# Reading a minibinder's interface with an aminotransferase

The surface this binder covers is a patchwork of loops and helices on an aspartate/tyrosine/aromatic aminotransferase from Actinomycetes. One target loop offers a tryptophan among acidic residues, another offers phenylalanines, and the neighboring helices add polar and charged side chains. The binder has 74 residues, arranged as two helices joined by a long loop.

Target sequence: MGARELVADAARRPVEAAEAAVEGVSAEVLNRMPDGTHNSMSWLLWHAARQQDAQIAQLCGAEQIWTAEGWSDSFGLDRAVGDFGFGDGPEQVAGVRVEDPGLLVGYLRAVCCATVQYVGSLDDAALDEVVDESWDPPVTRGMRIVSTIDDATQHVGQAAYVRGLVSDWSGRY

Starting binder sequence: SEEARARYRRILPIAEAMVREVQKELRERNPGKPYNPFALDYSGEEGERIYALFKELFALEYLVNELRIKLFQQ

Folding the sequences together gives this model.
Amino acid sequence: MGARELVADAARRPVEAAEAAVEGVSAEVLNRMPDGTHNSMSWLLWHAARQQDAQIAQLCGAEQIWTAEGWSDSFGLDRAVGDFGFGDGPEQVAGVRVEDPGLLVGYLRAVCCATVQYVGSLDDAALDEVVDESWDPPVTRGMRIVSTIDDATQHVGQAAYVRGLVSDWSGRY
Amino acid sequence: SEEARARYRRILPIAEAMVREVQKELRERNPGKPYNPFALDYSGEEGERIYALFKELFALEYLVNELRIKLFQQ
Repeated sequence: MGARELVADAARRPVEAAEAAVEGVSAEVLNRMPDGTHNSMSWLLWHAARQQDAQIAQLCGAEQIWTAEGWSDSFGLDRAVGDFGFGDGPEQVAGVRVEDPGLLVGYLRAVCCATVQYVGSLDDAALDEVVDESWDPPVTRGMRIVSTIDDATQHVGQAAYVRGLVSDWSGRY
Repeated sequence: SEEARARYRRILPIAEAMVREVQKELRERNPGKPYNPFALDYSGEEGERIYALFKELFALEYLVNELRIKLFQQ
């Protein structure tokens, strides 16, 4: 199994985990913020998809799935279209309300599919290309792709944990 | 329009230079830290400056991508 196949396998996992995390969830639980101050499942899942969408779109020079496929309109958030919630505090988190968990999973799936397709289009030289000089060592295209998958995985895992905190869900996070 | 495209051609290299400038400042403020922008502790006054720089970087990168799409994709 080559590097691109390994990365593609990893890229599919956040959406599978998100499907499990939201199965049977009510909108009330989906939007609940632990103690009124911590990230909700809605925010965590939205952010997971948004950060990956924004960064993959930048890497491939394409319009984000968020706008190209109408997700921004479907979510209807009162936020700048390019905003993916980096550094959000509780007030901004509370503003991410989603009634249908299928909206969150559907968007994440679209982003994951686009990521897999993008990875499949690359050769090894493209993976090693430096794309960000703001870090030491500089960030390569492959490192950026892995970072977006890693971040999505972490936030989906947090969403499952939040569900257990704010409801009587004791299942398989 | 050709007027809008001419404006975009002038703005694009400026936005690209701003991206490089912000990236350089981030590197100088985060020496020796491995790449993991989502796990770093950005608390305190210095942390707030780093947060602001990342937010600026993301906005500029978004602008650069939008300009490139408008100029080079039909």

All structures and binding outcomes here are computed, not measured. Each trial edits the current lead, meaning the best binder so far.

## 1. I69R

Binder I69, in the second helix, rests against target A62 and E63. What is the binding verdict on I69R?

Indifferent: no real change is predicted, and the starting design remains the current lead. Arginine keeps both neighbors and reaches target G61, while binder Y51 gains a hydrogen bond to the backbone of target G87. Arginine's long stem probably stands in for isoleucine.

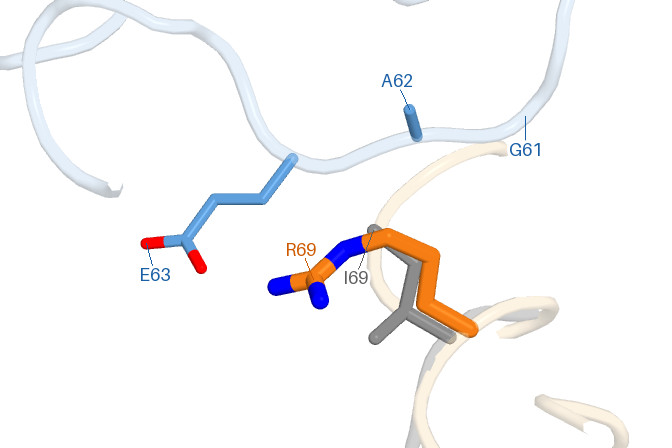
I69R beside target G61, A62 and E63, with the old side chain gray, the new one orange and target residues blue. Only one of the repeated predictions is pictured each time, with dashes for its possible hydrogen bonds; only those that persist from model to model count as bonds in the text.

## 2. L26A and F38S

Binder L26, in the first helix, touches target S134, and F38, in the binder's loop, meets target D151. Do L26A and F38S together strengthen or weaken binding?

They are predicted to weaken it greatly and are dropped. The variant cannot be placed reliably on the target. Shrinking both side chains may remove needed packing, but their effects cannot be separated.

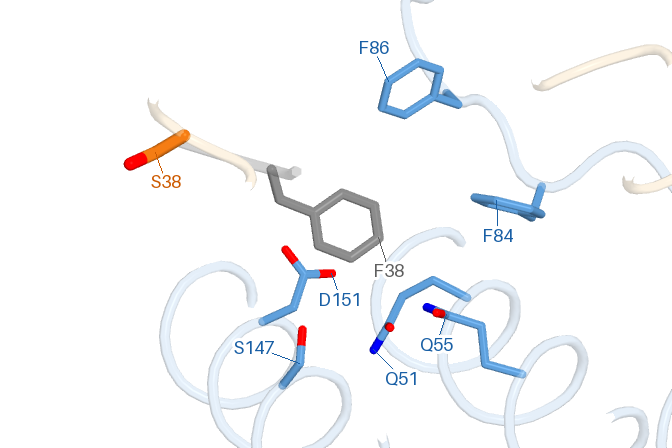
F38S, laid onto the earlier design's pose, with target F84, F86, S147 and D151.

## 3. I69L

Binder I69 still lies against target A62 and E63. Does I69L show enhanced affinity over the current lead?

No, predicted affinity is comparable, so isoleucine stays. Leucine meets the same residues, as one might expect of an isomer. Binder Y51 gains a hydrogen bond to the backbone of target G87, and binder Q73 loses its bond to target G61.

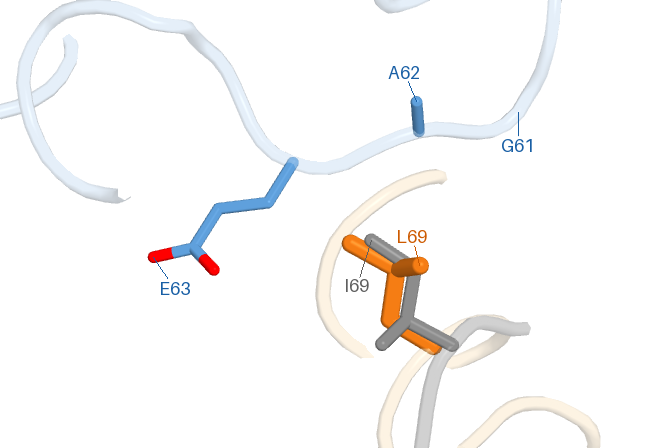
I69L beside target G61, A62 and E63.

## 4. Y51N and L57K

In the binder's second helix, Y51 leans on target F86 and G87, while L57 has no lasting contact. Which word fits binding after Y51N and L57K: stronger or weaker?

Stronger, by a large predicted margin, and both edits carry forward. Binder N51 only grazes the target loop, but K57 forms a salt bridge with target D132, despite lying near the positive target R144. That new charge pair is a plausible source of the gain, although neither edit is tested alone.

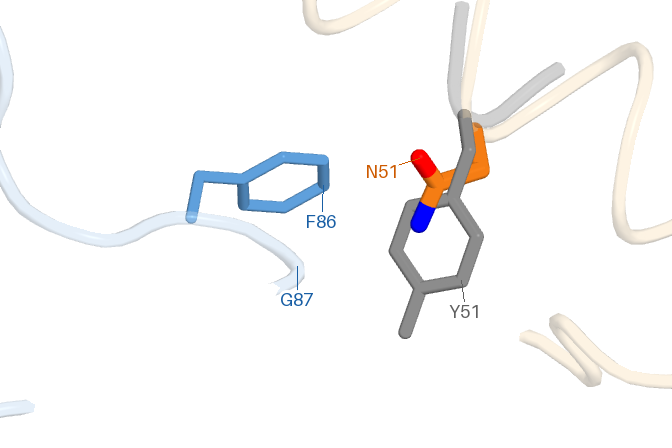
Y51N beside target F86 and G87.

## 5. R27E

Binder R27, in the first helix, forms a salt bridge with target E133 and hydrogen-bonds to its backbone. It also shares a backbone hydrogen bond with target S134 and lies along S134, W135 and D136. Is R27E likely to gain or lose affinity?

It is predicted to lose a great deal, so arginine stays. No dependable bound arrangement emerges. Glutamate probably both forfeits arginine's side-chain bonds and is repelled by this acidic loop.

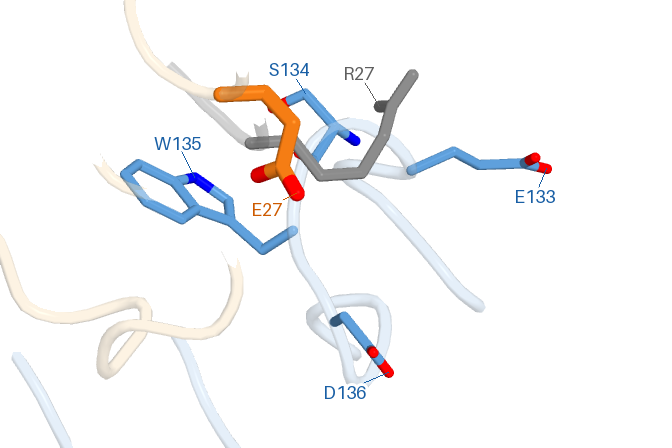
R27E with target E133, S134, W135 and D136.

## 6. N30L

Binder N30, at the end of the first helix, makes no consistent contact. Does the N30L variant hold the target more tightly?

Seemingly yes: the modelled grip tightens, and this becomes the current lead. Leucine settles against target W135, which binder R27 stops touching. The likely benefit is that a nonpolar side chain covers the tryptophan ring better than a polar amide can.

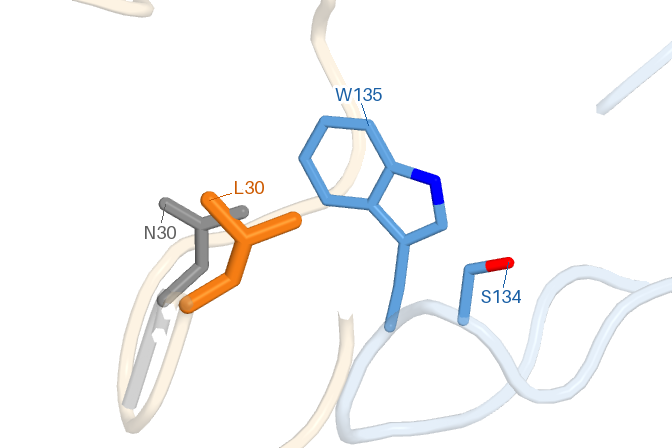
N30L beside target S134 and W135.

## 7. N51F and E61F

Binder N51 skims target F86 and G87. Farther along the second helix, E61 touches target Q58 and sits near the similarly charged target D132. What is the verdict on N51F with E61F?

Unfavorable: much weaker binding is predicted, and neither is kept. Binder F51 lies against target F86 and G87, F61 still meets target Q58, and K57 gains a hydrogen bond to target S134. These contacts do not explain the loss.

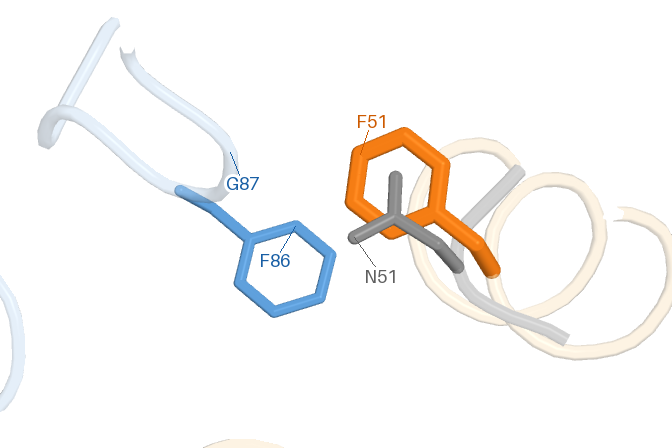
N51F beside target F86 and G87.

## 8. N51F and F54L

Binder N51 has only a light touch on target F86 and G87, whereas F54, a helical turn away, contacts both target F86 and W135. Should N51F with F54L strengthen or weaken binding?

The pair is predicted to weaken it and is set aside. Binder F51 again meets target F86 and G87, but L54 reaches only F86, and binder Y42 loses its contact there. Leucine may be too small to span the target's aromatic loops, though N51F could share the blame.

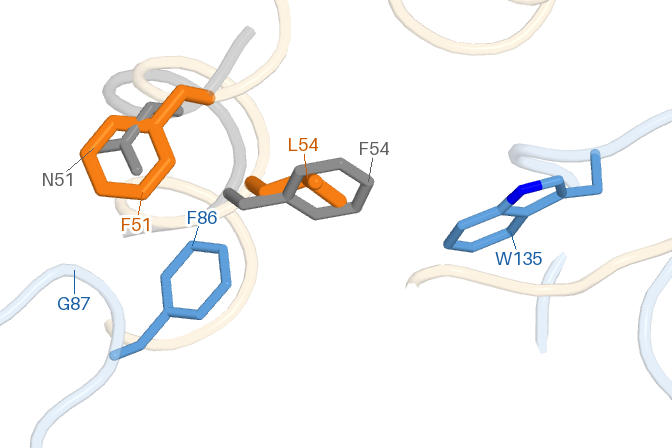
F54L and N51F with target F86, G87 and W135.

## 9. K24R

Binder K24, in the first helix, has no regular partner on the target. Does K24R enhance affinity over the current lead?

No, computed affinity is comparable, and lysine stays. Arginine finds no partner either, so exchanging these positive residues probably leaves the interface undisturbed.

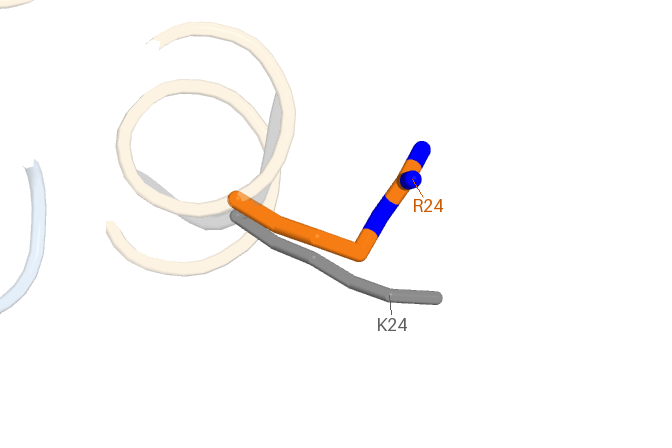
K24R, with no target residue close enough to be drawn.

## 10. Y62L

Binder Y62, in the second helix, sits against target G82. Is stronger or weaker the word for binding after Y62L?

Neither: predicted binding is about equal, and tyrosine stays. Leucine merely brushes target Q64 and G82, which suggests that the aromatic ring adds little here.

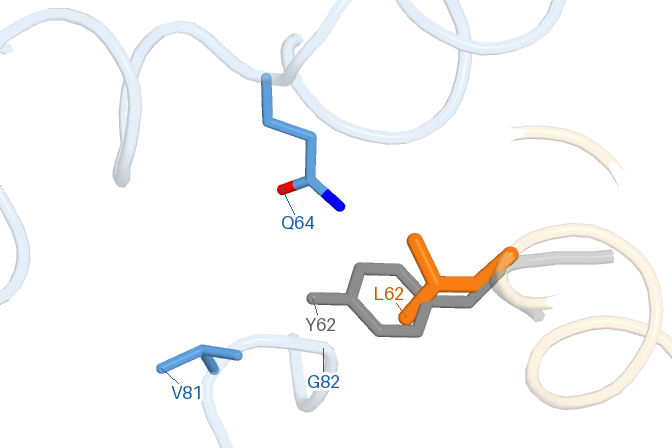
Y62L with target Q64, V81 and G82.

## 11. Q23W and L40V

Binder Q23, in the first helix, hydrogen-bonds to target D132 and touches S134. In the binder's loop, L40 rests on target W135. Would you expect Q23W with L40V to gain or lose affinity?

A large loss is predicted, and both are discarded. The variant's position on the target is uncertain. Bulky tryptophan might crowd the target loop, and shorter valine might fall away from W135, but either edit could be responsible.

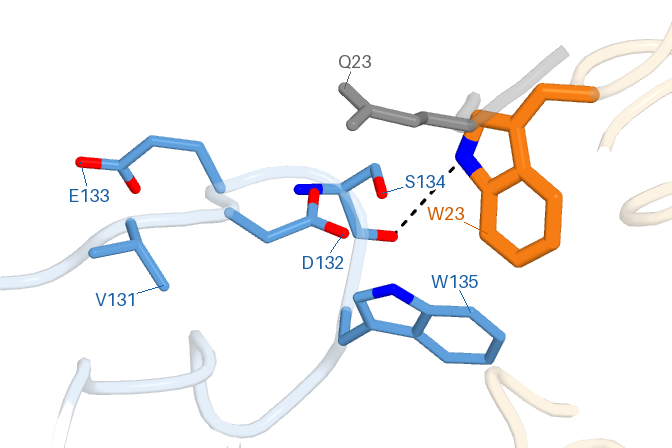
Q23W with target V131, D132, E133, S134 and W135.

## 12. L26A and K57I

Binder L26 contacts target S134, while K57 pairs with target D132 near R144. Does a variant carrying L26A and K57I hold on more tightly?

Seemingly not: its modelled grip loosens sharply, and the current lead stands. Both new side chains scarcely reach target S134, and the salt bridge is gone. Binder F38 also loses contact with target Q154 and H155, and binder E61 is no longer near target D132. This fits a useful role for the salt bridge, but L26A also features in the large loss of trial 2.

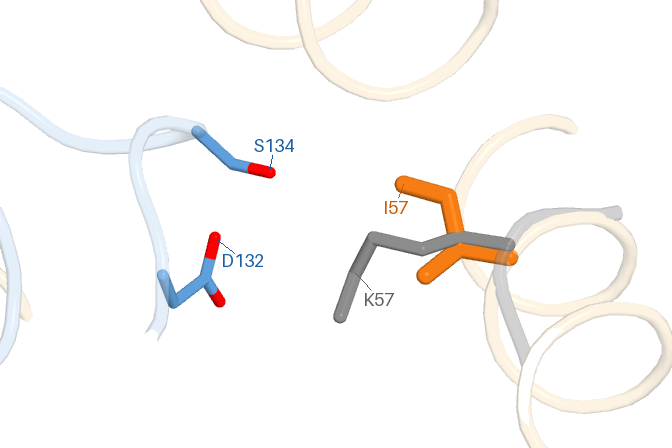
K57I beside target D132 and S134.

## 13. P37I, F54L, E61F and Q73G

In the binder, loop residue P37 grazes target W135 and S147, F54 spans target F86 and W135, and E61 touches target Q58. Near the binder's end, Q73 hydrogen-bonds to the backbone of target G61. What is the verdict on combining P37I, F54L, E61F and Q73G?

Unfavorable: predicted binding is far weaker, and none is kept. The binder sits differently, with I37 just reaching target V81, L54 on target G82 and D83, and F61 among target Q51, Q55, F84 and F86. Binder G73 has no stable contact. Losing the original fit probably matters, but no single edit can be blamed.

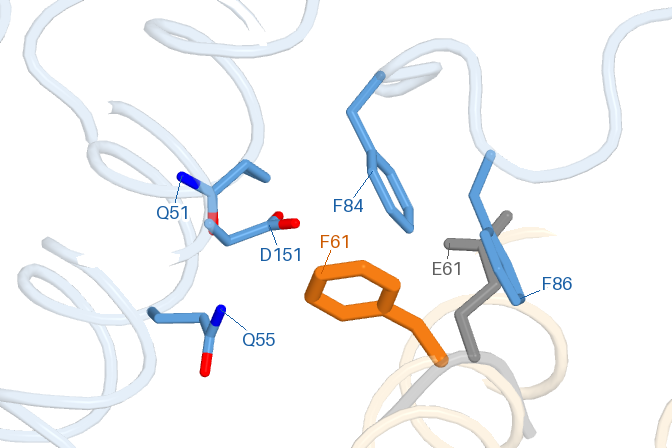
E61F, with the old binder laid onto the new pose, among target Q51, Q55, F84 and F86.

## 14. L40S, N51R, F54M and I69R

Binder L40 touches target W135, N51 skims target F86 and G87, F54 meets target F86 and W135, and I69 lies on target A62 and E63. Do L40S, N51R, F54M and I69R strengthen or weaken binding?

They are predicted to weaken it, leaving the current lead unchanged. Binder R69 adds a salt bridge with target E63, R51 meets target F86, and M54 keeps both aromatic partners. However, binder S40 loses touch with the target, and Y42 leaves target F86. Poorer packing around the rings may outweigh the new charge pair.

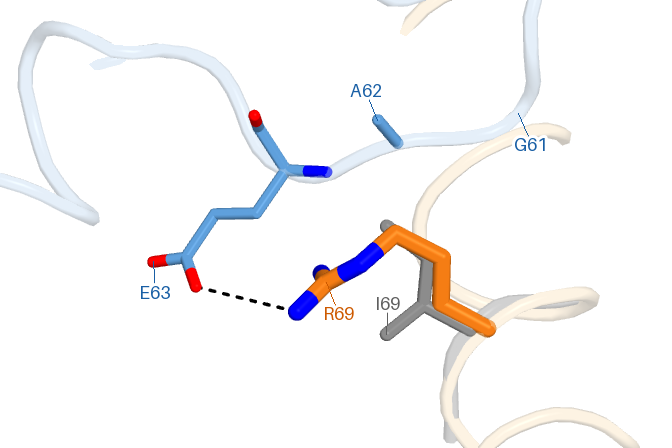
I69R with target G61, A62 and E63.

## 15. M18R, P31R, F38D and N51L

Binder M18, in the first helix, and P31, in the loop, have no persistent contacts. Binder F38 lies against target D151, Q154 and H155, and N51 brushes target F86 and G87. Do M18R, P31R, F38D and N51L enhance affinity over the current lead?

Yes, predicted affinity is enhanced, and all four carry forward. Neither arginine engages the target steadily. Binder L51 rests on target F86, while D38 touches and hydrogen-bonds to target Q154, despite the nearby negative D150 and D151. Binder Y62 picks up target V81, and N65 stops leaning on target G61. The leucine packing, the hydrogen bond or long-range attraction between the arginines and this acidic surface could each contribute.

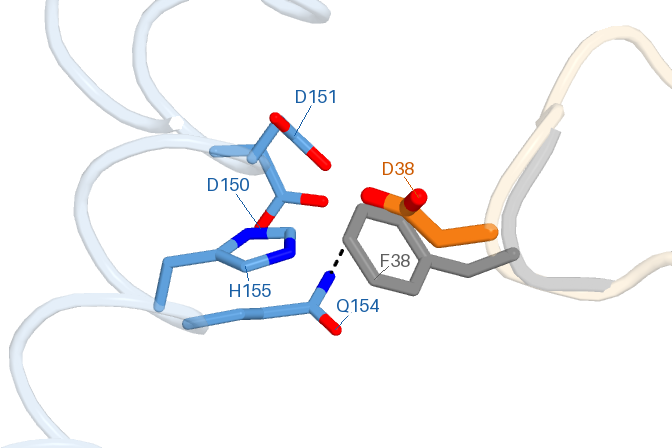
F38D with target D150, D151, Q154 and H155.

## 16. D38R

Binder D38 bonds to target Q154 while lying close to the acidic target D150 and D151. Which word suits binding after D38R: stronger or weaker?

Neither: it is computed to be about equal, so aspartate stays. Arginine forms a salt bridge with target D151 and hydrogen bonds with Q154 and H155, while binder Y62 loses target V81. The cost of stripping water from these charges and ordering a flexible side chain may offset the better charge match.

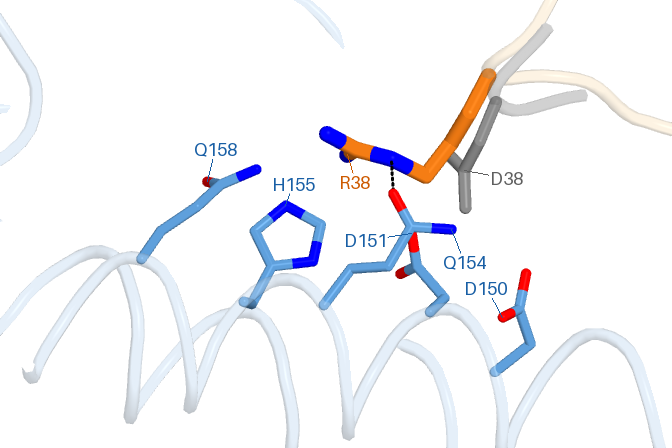
D38R with target D150, D151, Q154, H155 and Q158.

## 17. Y35T and N36F

In the binder's loop, Y35 nestles among target W135, V139, M143, R144 and S147, hydrogen-bonding to R144 and S147. Its neighbor N36 only grazes target W135. Are Y35T and N36F likely to gain or lose affinity?

They are expected to lose it and are not adopted. Binder T35 hardly reaches target W135 and D136, and F36 makes only glancing contact with target W135. Threonine probably cannot replace tyrosine's ring and far-reaching hydroxyl, although that edit is not isolated.

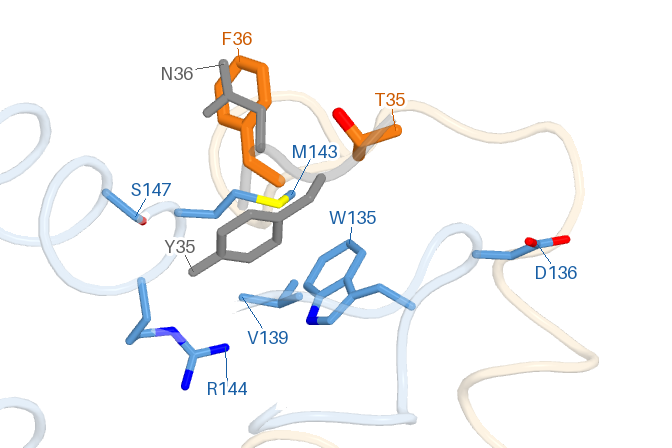
Y35T and N36F with target W135, D136, V139, M143, R144 and S147.

## The interface as a whole

The best design overall comes from trial 15 and is predicted to bind far better than the start, with a confidently modelled interface. Relative to the start, it carries M18R, N30L, P31R, F38D, Y51L and L57K.

Its sequence: SEEARARYRRILPIAEARVREVQKELRERLRGKPYNPDALDYSGEEGERILALFKEKFALEYLVNELRIKLFQQ

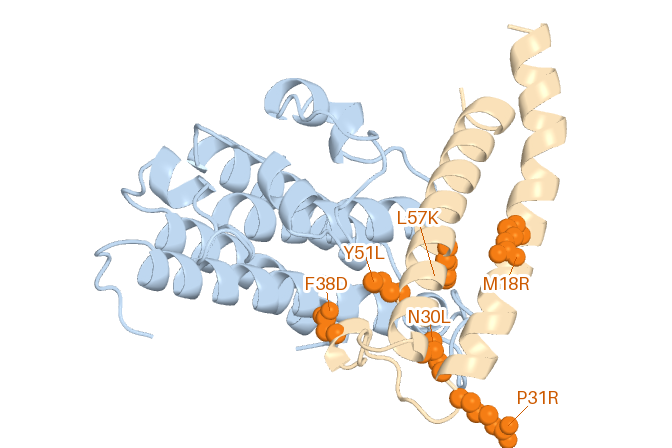
The whole final complex, with the target pale blue, the binder pale orange and side chains that differ from the start as orange spheres.

So what does this target want? The predictions favor nonpolar cover for target W135 and F86. Binder L30, Y35, P37 and L40 gather around the tryptophan, binder Y42, L51 and F58 meet the phenylalanine, and binder F54 spans both. Leucine at 30 has the most direct support, while the case for tyrosine at 35, leucine at 40 and phenylalanine at 54 rests on combined edits.

Along the acidic target loop from D132 to D136, the predictions favor positive binder side chains: arginine at 27 and probably lysine at 57, with Q23 and L26 against target S134. Binder positions 24, 62 and 69 tolerate the single edits tried, and position 38 accepts either charge.

The clearest thing to avoid is an acidic residue at binder position 27. Variants that include alanine at 26, tryptophan at 23, phenylalanine at 51 or 61, or smaller side chains at 35, 40 or 54 also fare poorly, though always alongside other edits. Overall, the predictions favor keeping the target's aromatic rings covered and its acidic loop paired with positive charge.